MMFTGPRRAGRRTSTYSDHGNGCVAVDFLSDSTGSHTALIEVTDTKLTDSPAILFTPAQWSAWQDEVASNELTNTNGCVNVTAAEGTWRVDAVDGTATFLFNETEWRAFRKGVLDNEFAANVAFATS is the target, a DUF397 domain-containing protein from Nocardia (possibly one domain of it).
EVQLVESGGGLVQAGGSLRLSCVASGITDDTYILAWYRQPPGNERDWVATIALELLYYADSVKGRFTVSRDNAKNTLYLQMNSLEPEDTATYYCWDQVNNIWGQGTLVTVSS is the starting binder, a nanobody.

A model of the two together, with the target as the first chain:
Amino acid sequence: MMFTGPRRAGRRTSTYSDHGNGCVAVDFLSDSTGSHTALIEVTDTKLTDSPAILFTPAQWSAWQDEVASNELTNTNGCVNVTAAEGTWRVDAVDGTATFLFNETEWRAFRKGVLDNEFAANVAFATS
Amino acid sequence: EVQLVESGGGLVQAGGSLRLSCVASGITDDTYILAWYRQPPGNERDWVATIALELLYYADSVKGRFTVSRDNAKNTLYLQMNSLEPEDTATYYCWDQVNNIWGQGTLVTVSS
Repeated sequence: MMFTGPRRAGRRTSTYSDHGNGCVAVDFLSDSTGSHTALIEVTDTKLTDSPAILFTPAQWSAWQDEVASNELTNTNGCVNVTAAEGTWRVDAVDGTATFLFNETEWRAFRKGVLDNEFAANVAFATS
Repeated sequence: EVQLVESGGGLVQAGGSLRLSCVASGITDDTYILAWYRQPPGNERDWVATIALELLYYADSVKGRFTVSRDNAKNTLYLQMNSLEPEDTATYYCWDQVNNIWGQGTLVTVSS
């Protein structure tokens, strides 16, 4: 039997991430066919068994634009980001998760976004 | 149009089990993120569990006790609740994240 469940493209973090700190981790999910990205999964590497925030492709595109512009308008529909006193708080709007990132972690993520490291048009392994 | 109808709620003693159902009508191929939420009396809705592309996610408070599953042939989402505690008392809602559609809810009361 080939894959009967969703496929993952592989968890990645920004190439700007410091190995000594936590990171915004991103993975791309497809259905069992692997034909396209259906979901984007975001976790926090510093948390054991991190909760996951799930984005649709439209929400992901919108959030990447907000991160890239450095304007936290919070109109993407999936997360609200609040920055204060060197902390970036990422709250899932559905209440599933809250992540806290320091300036080093957030800057690494944003630089990755600016370099298009998290584009959702990824390839999925075939069985 | 997508509609979600929850059923299976009721009164159960602590330690007991219930299975909730959420029947989705008008389903398209885009209904691939479905979740259970609950609203305890006088409180906000809390996330319980999500099935996304057959991947399963659970709130810490229910891990090991609740199991979500989906019957694609019947377009039905299930929540199997075991080892119920009084803290599980709530109205349980089904949610389709892709279409942003909520069901009407089904009440679960767990007595001591």

Binder residues are numbered straight along the chain shown, not by an antibody scheme. Structures and binding effects alike are computer estimates from a model; nothing here is measured.

The site on the target is mixed. Its strands offer greasy side chains, L29, A38, L39 and L54, with the acidic E41 beside them. A loop running from F3 to R8 adds P6 and some positive charge, and another loop carries the acidic D94. The nanobody meets this surface with three loops, CDR1, CDR2 and CDR3, plus a few framework residues. Each mutant below is compared with the reference, meaning the best design so far. Try to guess each answer before reading on.

## Q97->L

Should I expect Q97->L to boost binding? No, expect a predicted decline, so the reference stays. Q97 sits in CDR3, where its side chain hydrogen-bonds to the backbone of the target's L54. In the mutant, L97 has no reliably modelled position. Leucine's side chain cannot hydrogen-bond, so losing that link probably costs more than the added grease returns.

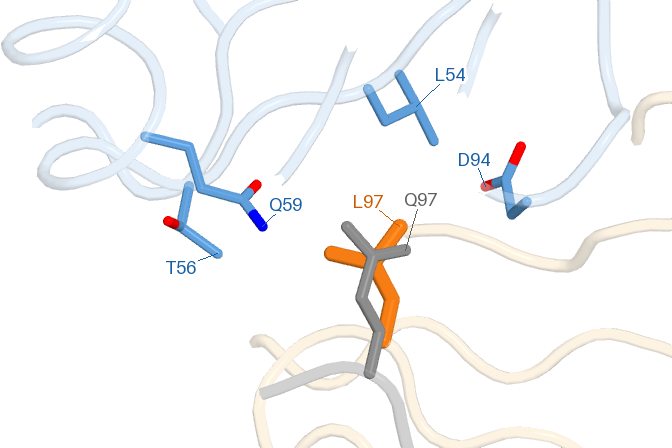
Q97->L near target residues L54, T56, Q59 and D94, with the old side chain in gray, the new one in orange and the target in blue. Only one of the repeated predictions is pictured each time, with dashes for its possible hydrogen bonds; the text counts only contacts that most of the models share.

## I33->G with A52->T

Hey, I33->G plus A52->T: good idea or bad idea for binding? Bad idea; predicted binding drops, and neither edit is kept. I33, in CDR1, rests against the target's L39, while A52, in CDR2, lightly touches L39 and L54. Neither replacement is placed with confidence. Glycine has no side chain to cover L39, which is a likely part of the loss, but the pair was made together and the blame can't be divided.

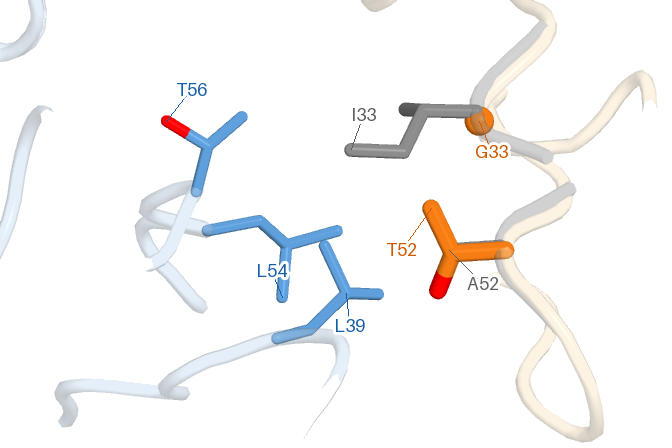
I33->G and A52->T laid onto the earlier design's pose, near target residues L39, L54 and T56.

## E54->K

If the E54->K variant were made, would it lose grip on the target? Yes, its grip is predicted to loosen, and the reference keeps E54. This CDR2 residue lies against the target's P6, and the model can't settle where K54 goes. The edit swaps a negative charge for a positive one close to the target's R7 and R8, so repulsion is a plausible cause.

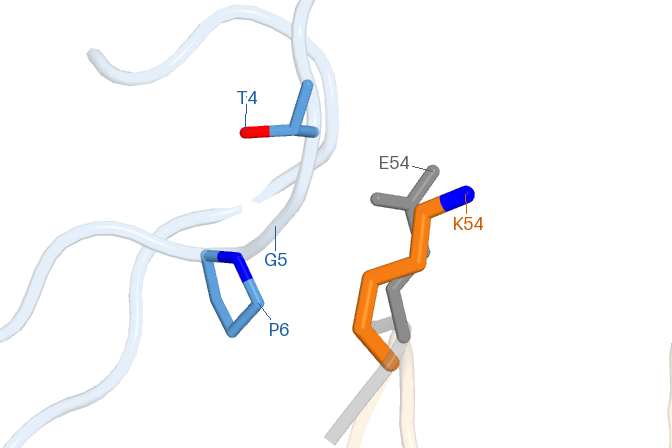
E54->K near target residues T4, G5 and P6.

## A52->V with E54->L

Does A52->V together with E54->L leave binding intact? No, the pair is predicted to impair it, and the reference is unchanged. A52 lightly touches the target's L39 and L54, and E54 packs against P6. Neither new side chain has a dependable position. E54->L removes a negative charge near the target's arginines, which may hurt, though A52->V could be just as responsible.

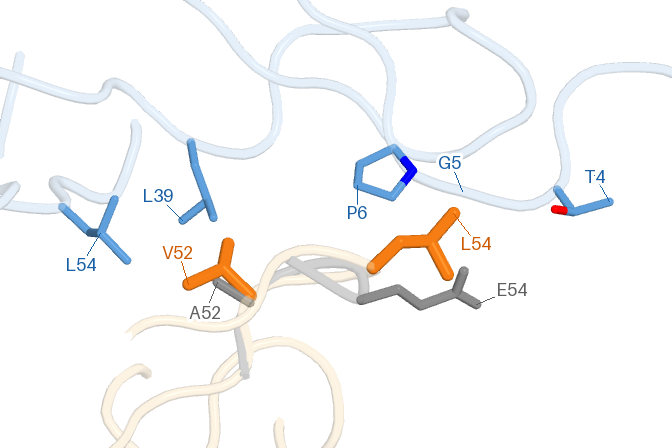
A52->V and E54->L laid onto the earlier design's pose, near target residues T4, G5, P6, L39 and L54.

## Y32->P

Should I expect Y32->P to boost binding? Yes, a boost is predicted, and P32 joins the reference. That may surprise you: Y32, in CDR1, hydrogen-bonds to the backbone of the target's A38 and packs on A38 and L39, whereas P32 makes no steady contact. Its neighbor T31 now covers A38 and L39 instead, while E54 loses P6. Proline is rigid and may hold the loop in a useful shape, but the contacts alone don't explain the gain.

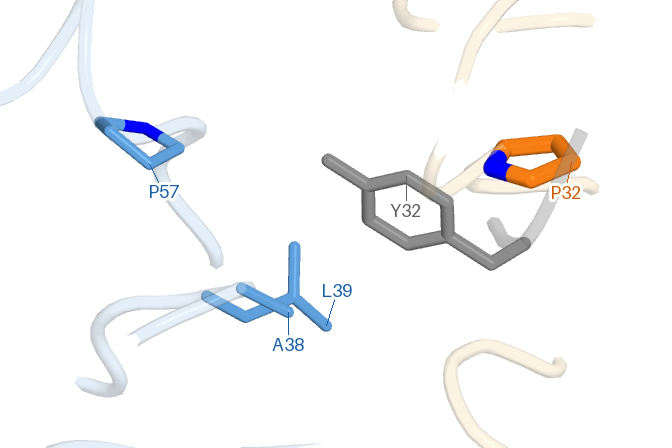
Y32->P near target residues A38, L39 and P57.

## I33->L

Hey, I33->L: good idea or bad idea for binding? Bad idea; binding is predicted to drop, and I33 stays. In the reference, I33 now packs on both L39 and L54 of the target, and L33 does the same. The mutant even regains E54 against P6 and adds a hydrogen bond from Q97 to Q59, though T31 lets go of L39. Those contacts don't account for the decline. Leucine is as greasy as isoleucine but shaped differently, so fit is one possible reason.

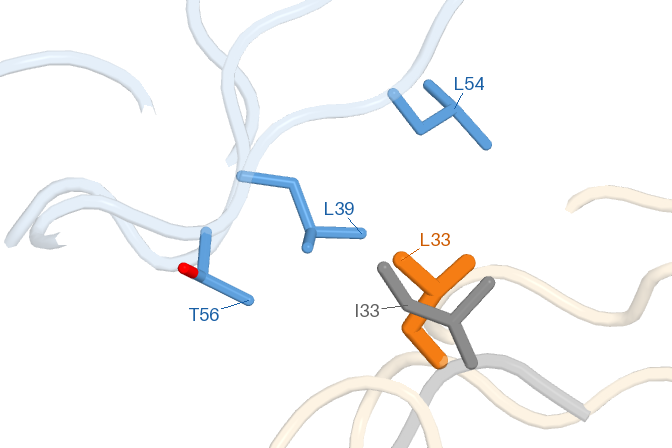
I33->L near target residues L39, L54 and T56.

## I33->K

If the I33->K variant were made, would it lose grip on the target? Yes, a looser grip is predicted, so I33 remains in the reference. The isoleucine covers the target's L39 and L54, and K33 finds no clear place there. A charged side chain is probably poorly suited to a spot lined by two leucines.

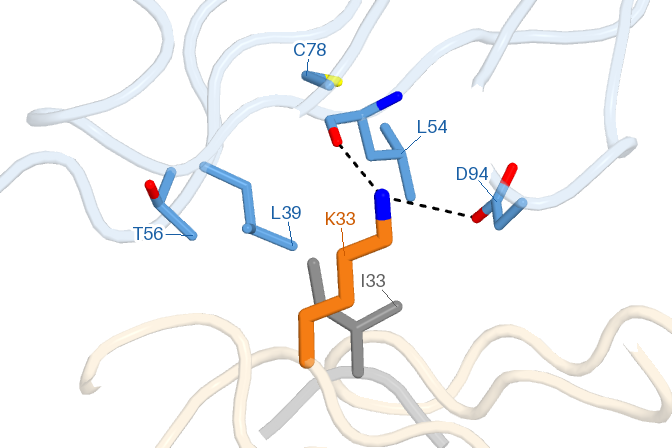
I33->K near target residues L39, L54, T56, C78 and D94.

## D30->S with W95->Y

Does D30->S together with W95->Y leave binding intact? Yes, and it is predicted to improve it, so both edits are carried forward. D30, in CDR1, has no steady contact with the target, and neither does S30. W95, in CDR3, packs on the target's D94, and Y95 keeps that contact. Tyrosine is aromatic like tryptophan but smaller, and evidently it can still do this job. The contacts don't show where the gain comes from, or which edit supplies it.

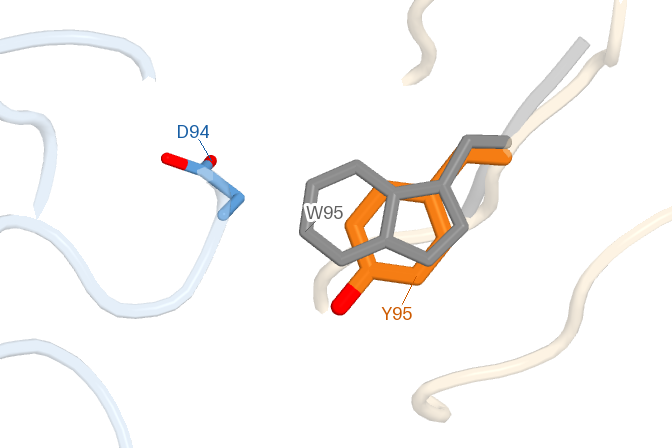
W95->Y near target residue D94.

## L53->F with Y57->K

Should I expect L53->F plus Y57->K to boost binding? No, expect a large predicted decline; both edits are dropped. These are CDR2 positions. L53 nestles among the target's L29, S30, D31, A38 and L39, and F53 covers much the same area, trading L29 and S30 for P6. Y57 hydrogen-bonds to E41 and packs on A52 and L54 of the target, but K57 only grazes the last two. T31 also loses its contacts, and Y37 loses its hydrogen bond to D94's side chain. The lost tyrosine contacts probably matter, though the two edits can't be separated.

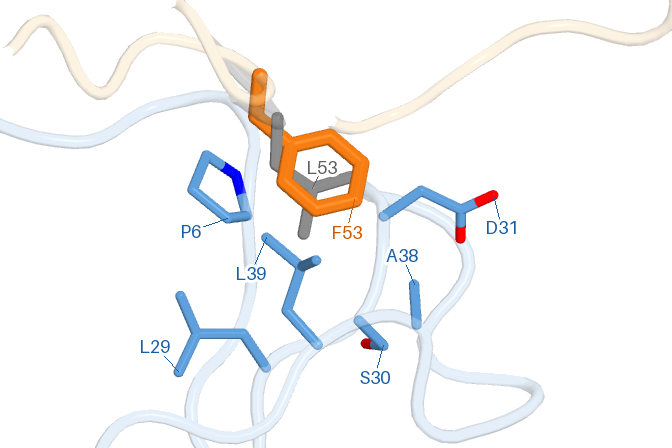
L53->F near target residues P6, L29, S30, D31, A38 and L39.

## A52->I

Hey, A52->I: good idea or bad idea for binding? Bad idea; predicted binding drops sharply, and the reference keeps alanine. A52 of the binder makes only light contact with the target's L39 and L54, and I52 has no trustworthy position. Isoleucine is much bulkier, so there is probably too little room for it here, even beside greasy neighbors.

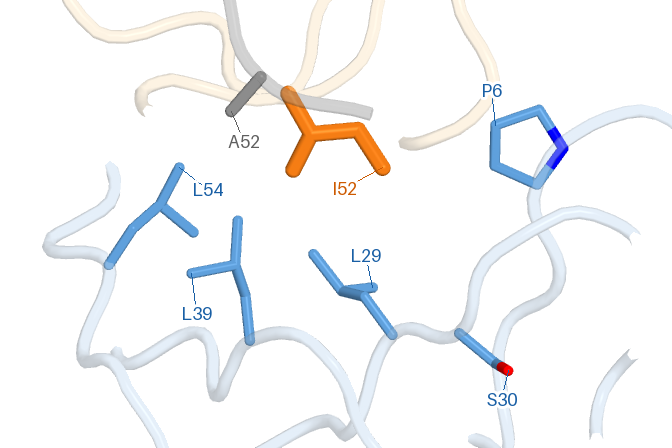
A52->I near target residues P6, L29, S30, L39 and L54.

## Y57->L with Q97->N

If the variant with Y57->L and Q97->N were made, would it lose grip on the target? Yes, its grip is predicted to loosen badly, and the reference stands. L57 still packs on the target's L54 but gives up A52 and the hydrogen bond to E41. N97 trades its hydrogen bond to the L54 backbone for one to D94. Leucine can't replace tyrosine's polar contact, which likely contributes, but the shorter side chain at 97 may share the blame.

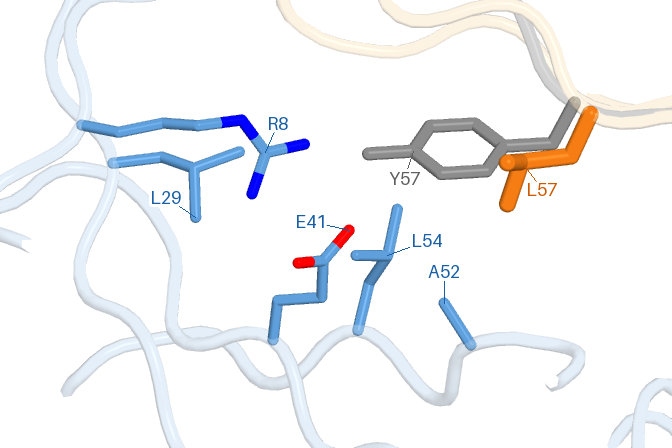
Y57->L near target residues R8, L29, E41, A52 and L54.

## I33->F with L55->W

Does I33->F together with L55->W leave binding intact? No, it is predicted to impair binding severely, and neither edit is kept. I33 covers the target's L39 and L54, while L55, in CDR2, packs on P6 and L29. Neither aromatic replacement settles into a clear position. Both are larger than what they replace, so crowding is a reasonable guess, with no way to say which one does the harm.

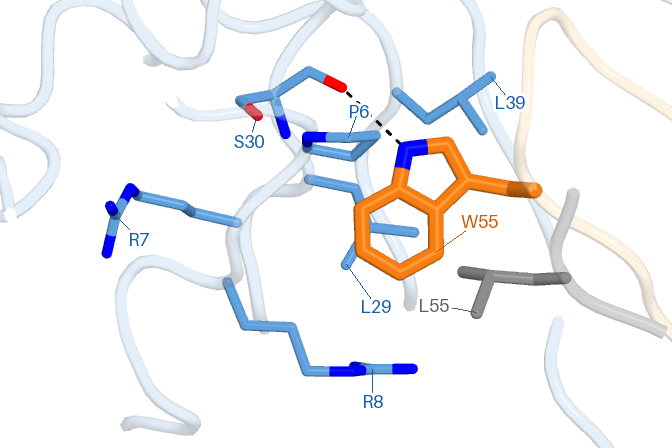
L55->W near target residues P6, R7, R8, L29, S30 and L39.

## Q97->R

Should I expect Q97->R to boost binding? Yes, a large boost is predicted, and R97 enters the reference. Like Q97, it hydrogen-bonds to the backbone of the target's L54. It also adds a hydrogen bond to Q59, packs on D94 and forms a salt bridge with it. Y37 gives up its hydrogen bond to D94's side chain, while L53 shifts from S30 and D31 onto P6, and E54 reaches G5. Pairing a positive charge with acidic D94 is the likeliest reason for the gain.

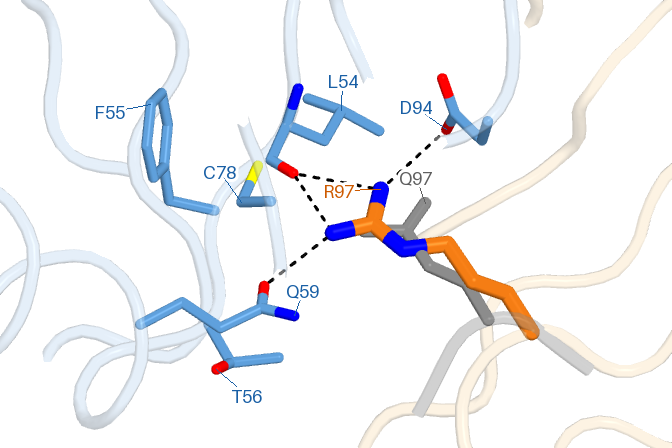
Q97->R near target residues L54, F55, T56, Q59, C78 and D94.

## L55->Y

Hey, L55->Y: good idea or bad idea for binding? Neither, really. Predicted binding holds about steady, and the reference keeps L55. Y55 still packs on the target's P6 and L29, and adds hydrogen bonds to the backbone of R7 and S30. Meanwhile L53 loses L29, A38 and L39, gaining only D31. The new polar contacts may simply be paying for the lost greasy ones.

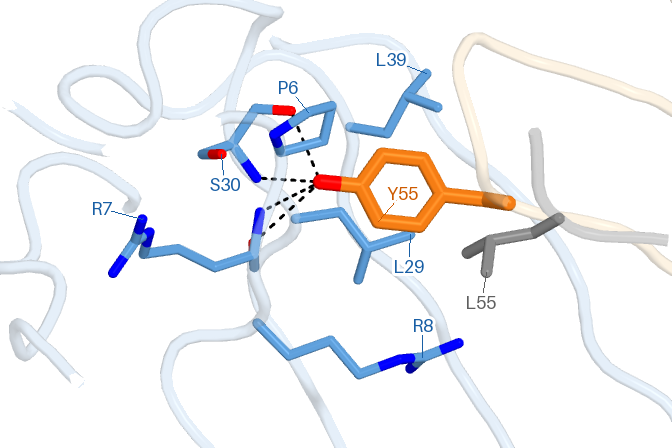
L55->Y near target residues P6, R7, R8, L29, S30 and L39.

## L53->N with R97->N

If the variant with L53->N and R97->N were made, would it lose grip on the target? Yes, a much weaker grip is predicted, and both edits are rejected. L53 packs on the target's F3, P6, L29, A38 and L39, while R97 holds L54, Q59 and D94. Neither asparagine has a confident position. The pair removes a greasy contact and a positive charge at once, and either loss could hurt.

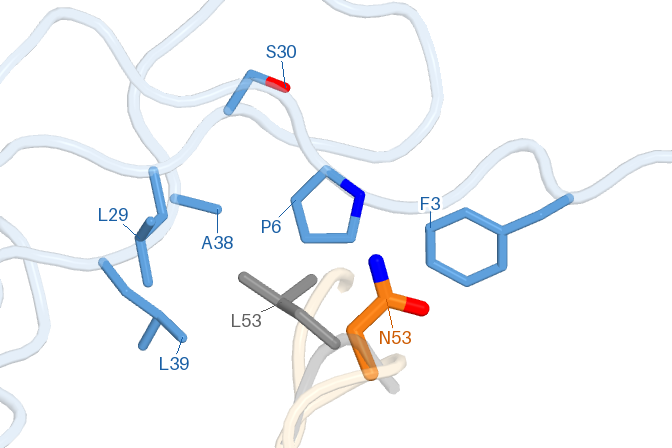
L53->N near target residues F3, P6, L29, S30, A38 and L39.

## A52->V with L53->V

Does A52->V together with L53->V leave binding intact? No, it is predicted to impair binding, so the reference is unchanged. V52 does pack on the target's L39, and K63 gains a hydrogen bond to the backbone of D49. But V53 keeps only F3 and P6, adds G5, and loses L29, A38 and L39, while T31 also leaves L39. Valine is shorter than leucine, which may explain the lost reach, though A52->V may contribute.

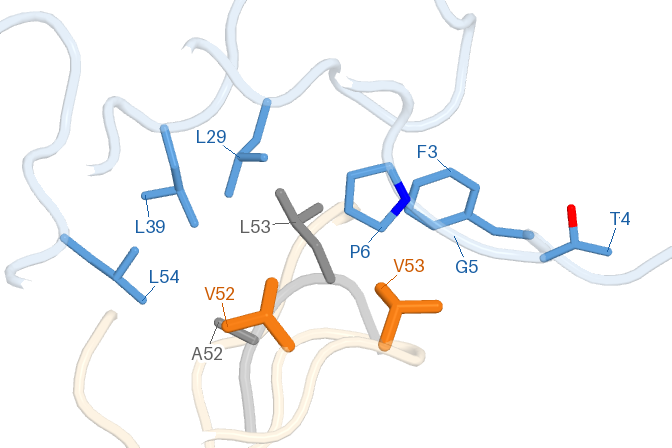
A52->V and L53->V near target residues F3, T4, G5, P6, L29, L39 and L54.

## The final design

The best design is the reference set by Q97->R, which also carries Y32->P, D30->S and W95->Y. It is predicted to bind far better than the start.

EVQLVESGGGLVQAGGSLRLSCVASGITDSTPILAWYRQPPGNERDWVATIALELLYYADSVKGRFTVSRDNAKNTLYLQMNSLEPEDTATYYCYDRVNNIWGQGTLVTVSS is its sequence.

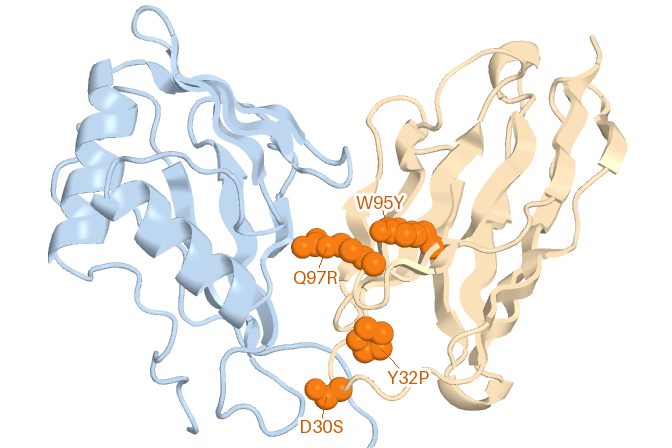
The whole final complex, with the target in pale blue, the binder in pale orange and the side chains that differ from the start as orange spheres.

## What this target wants from a binder

The predictions favor a greasy center with well-placed charge and polarity around it. At 33, keep isoleucine over the target's L39: leucine and lysine each look worse alone, and glycine and phenylalanine look worse in pairs. At 53, leucine suits the patch formed by P6, L29, A38 and L39; phenylalanine, asparagine and valine all fall short, though always alongside another edit. Position 55 tolerates leucine or tyrosine, while tryptophan is doubtful.

Position 52 favors small alanine. Isoleucine alone is strongly disfavored, and valine and threonine appear only in losing pairs. Position 57 seems to want tyrosine, which both packs and hydrogen-bonds to E41, though its replacements were never tried alone. At 54, glutamate is the safer choice, and lysine the clearer one to avoid.

The strongest lesson is at 97: arginine, facing D94, is favored over glutamine, and leucine is disfavored. Proline at 32 also helps, for reasons the contacts leave open, as does the pair S30 and Y95. So match the acidic spot with positive charge, keep the greasy center covered, and avoid bulk where the fit is tight.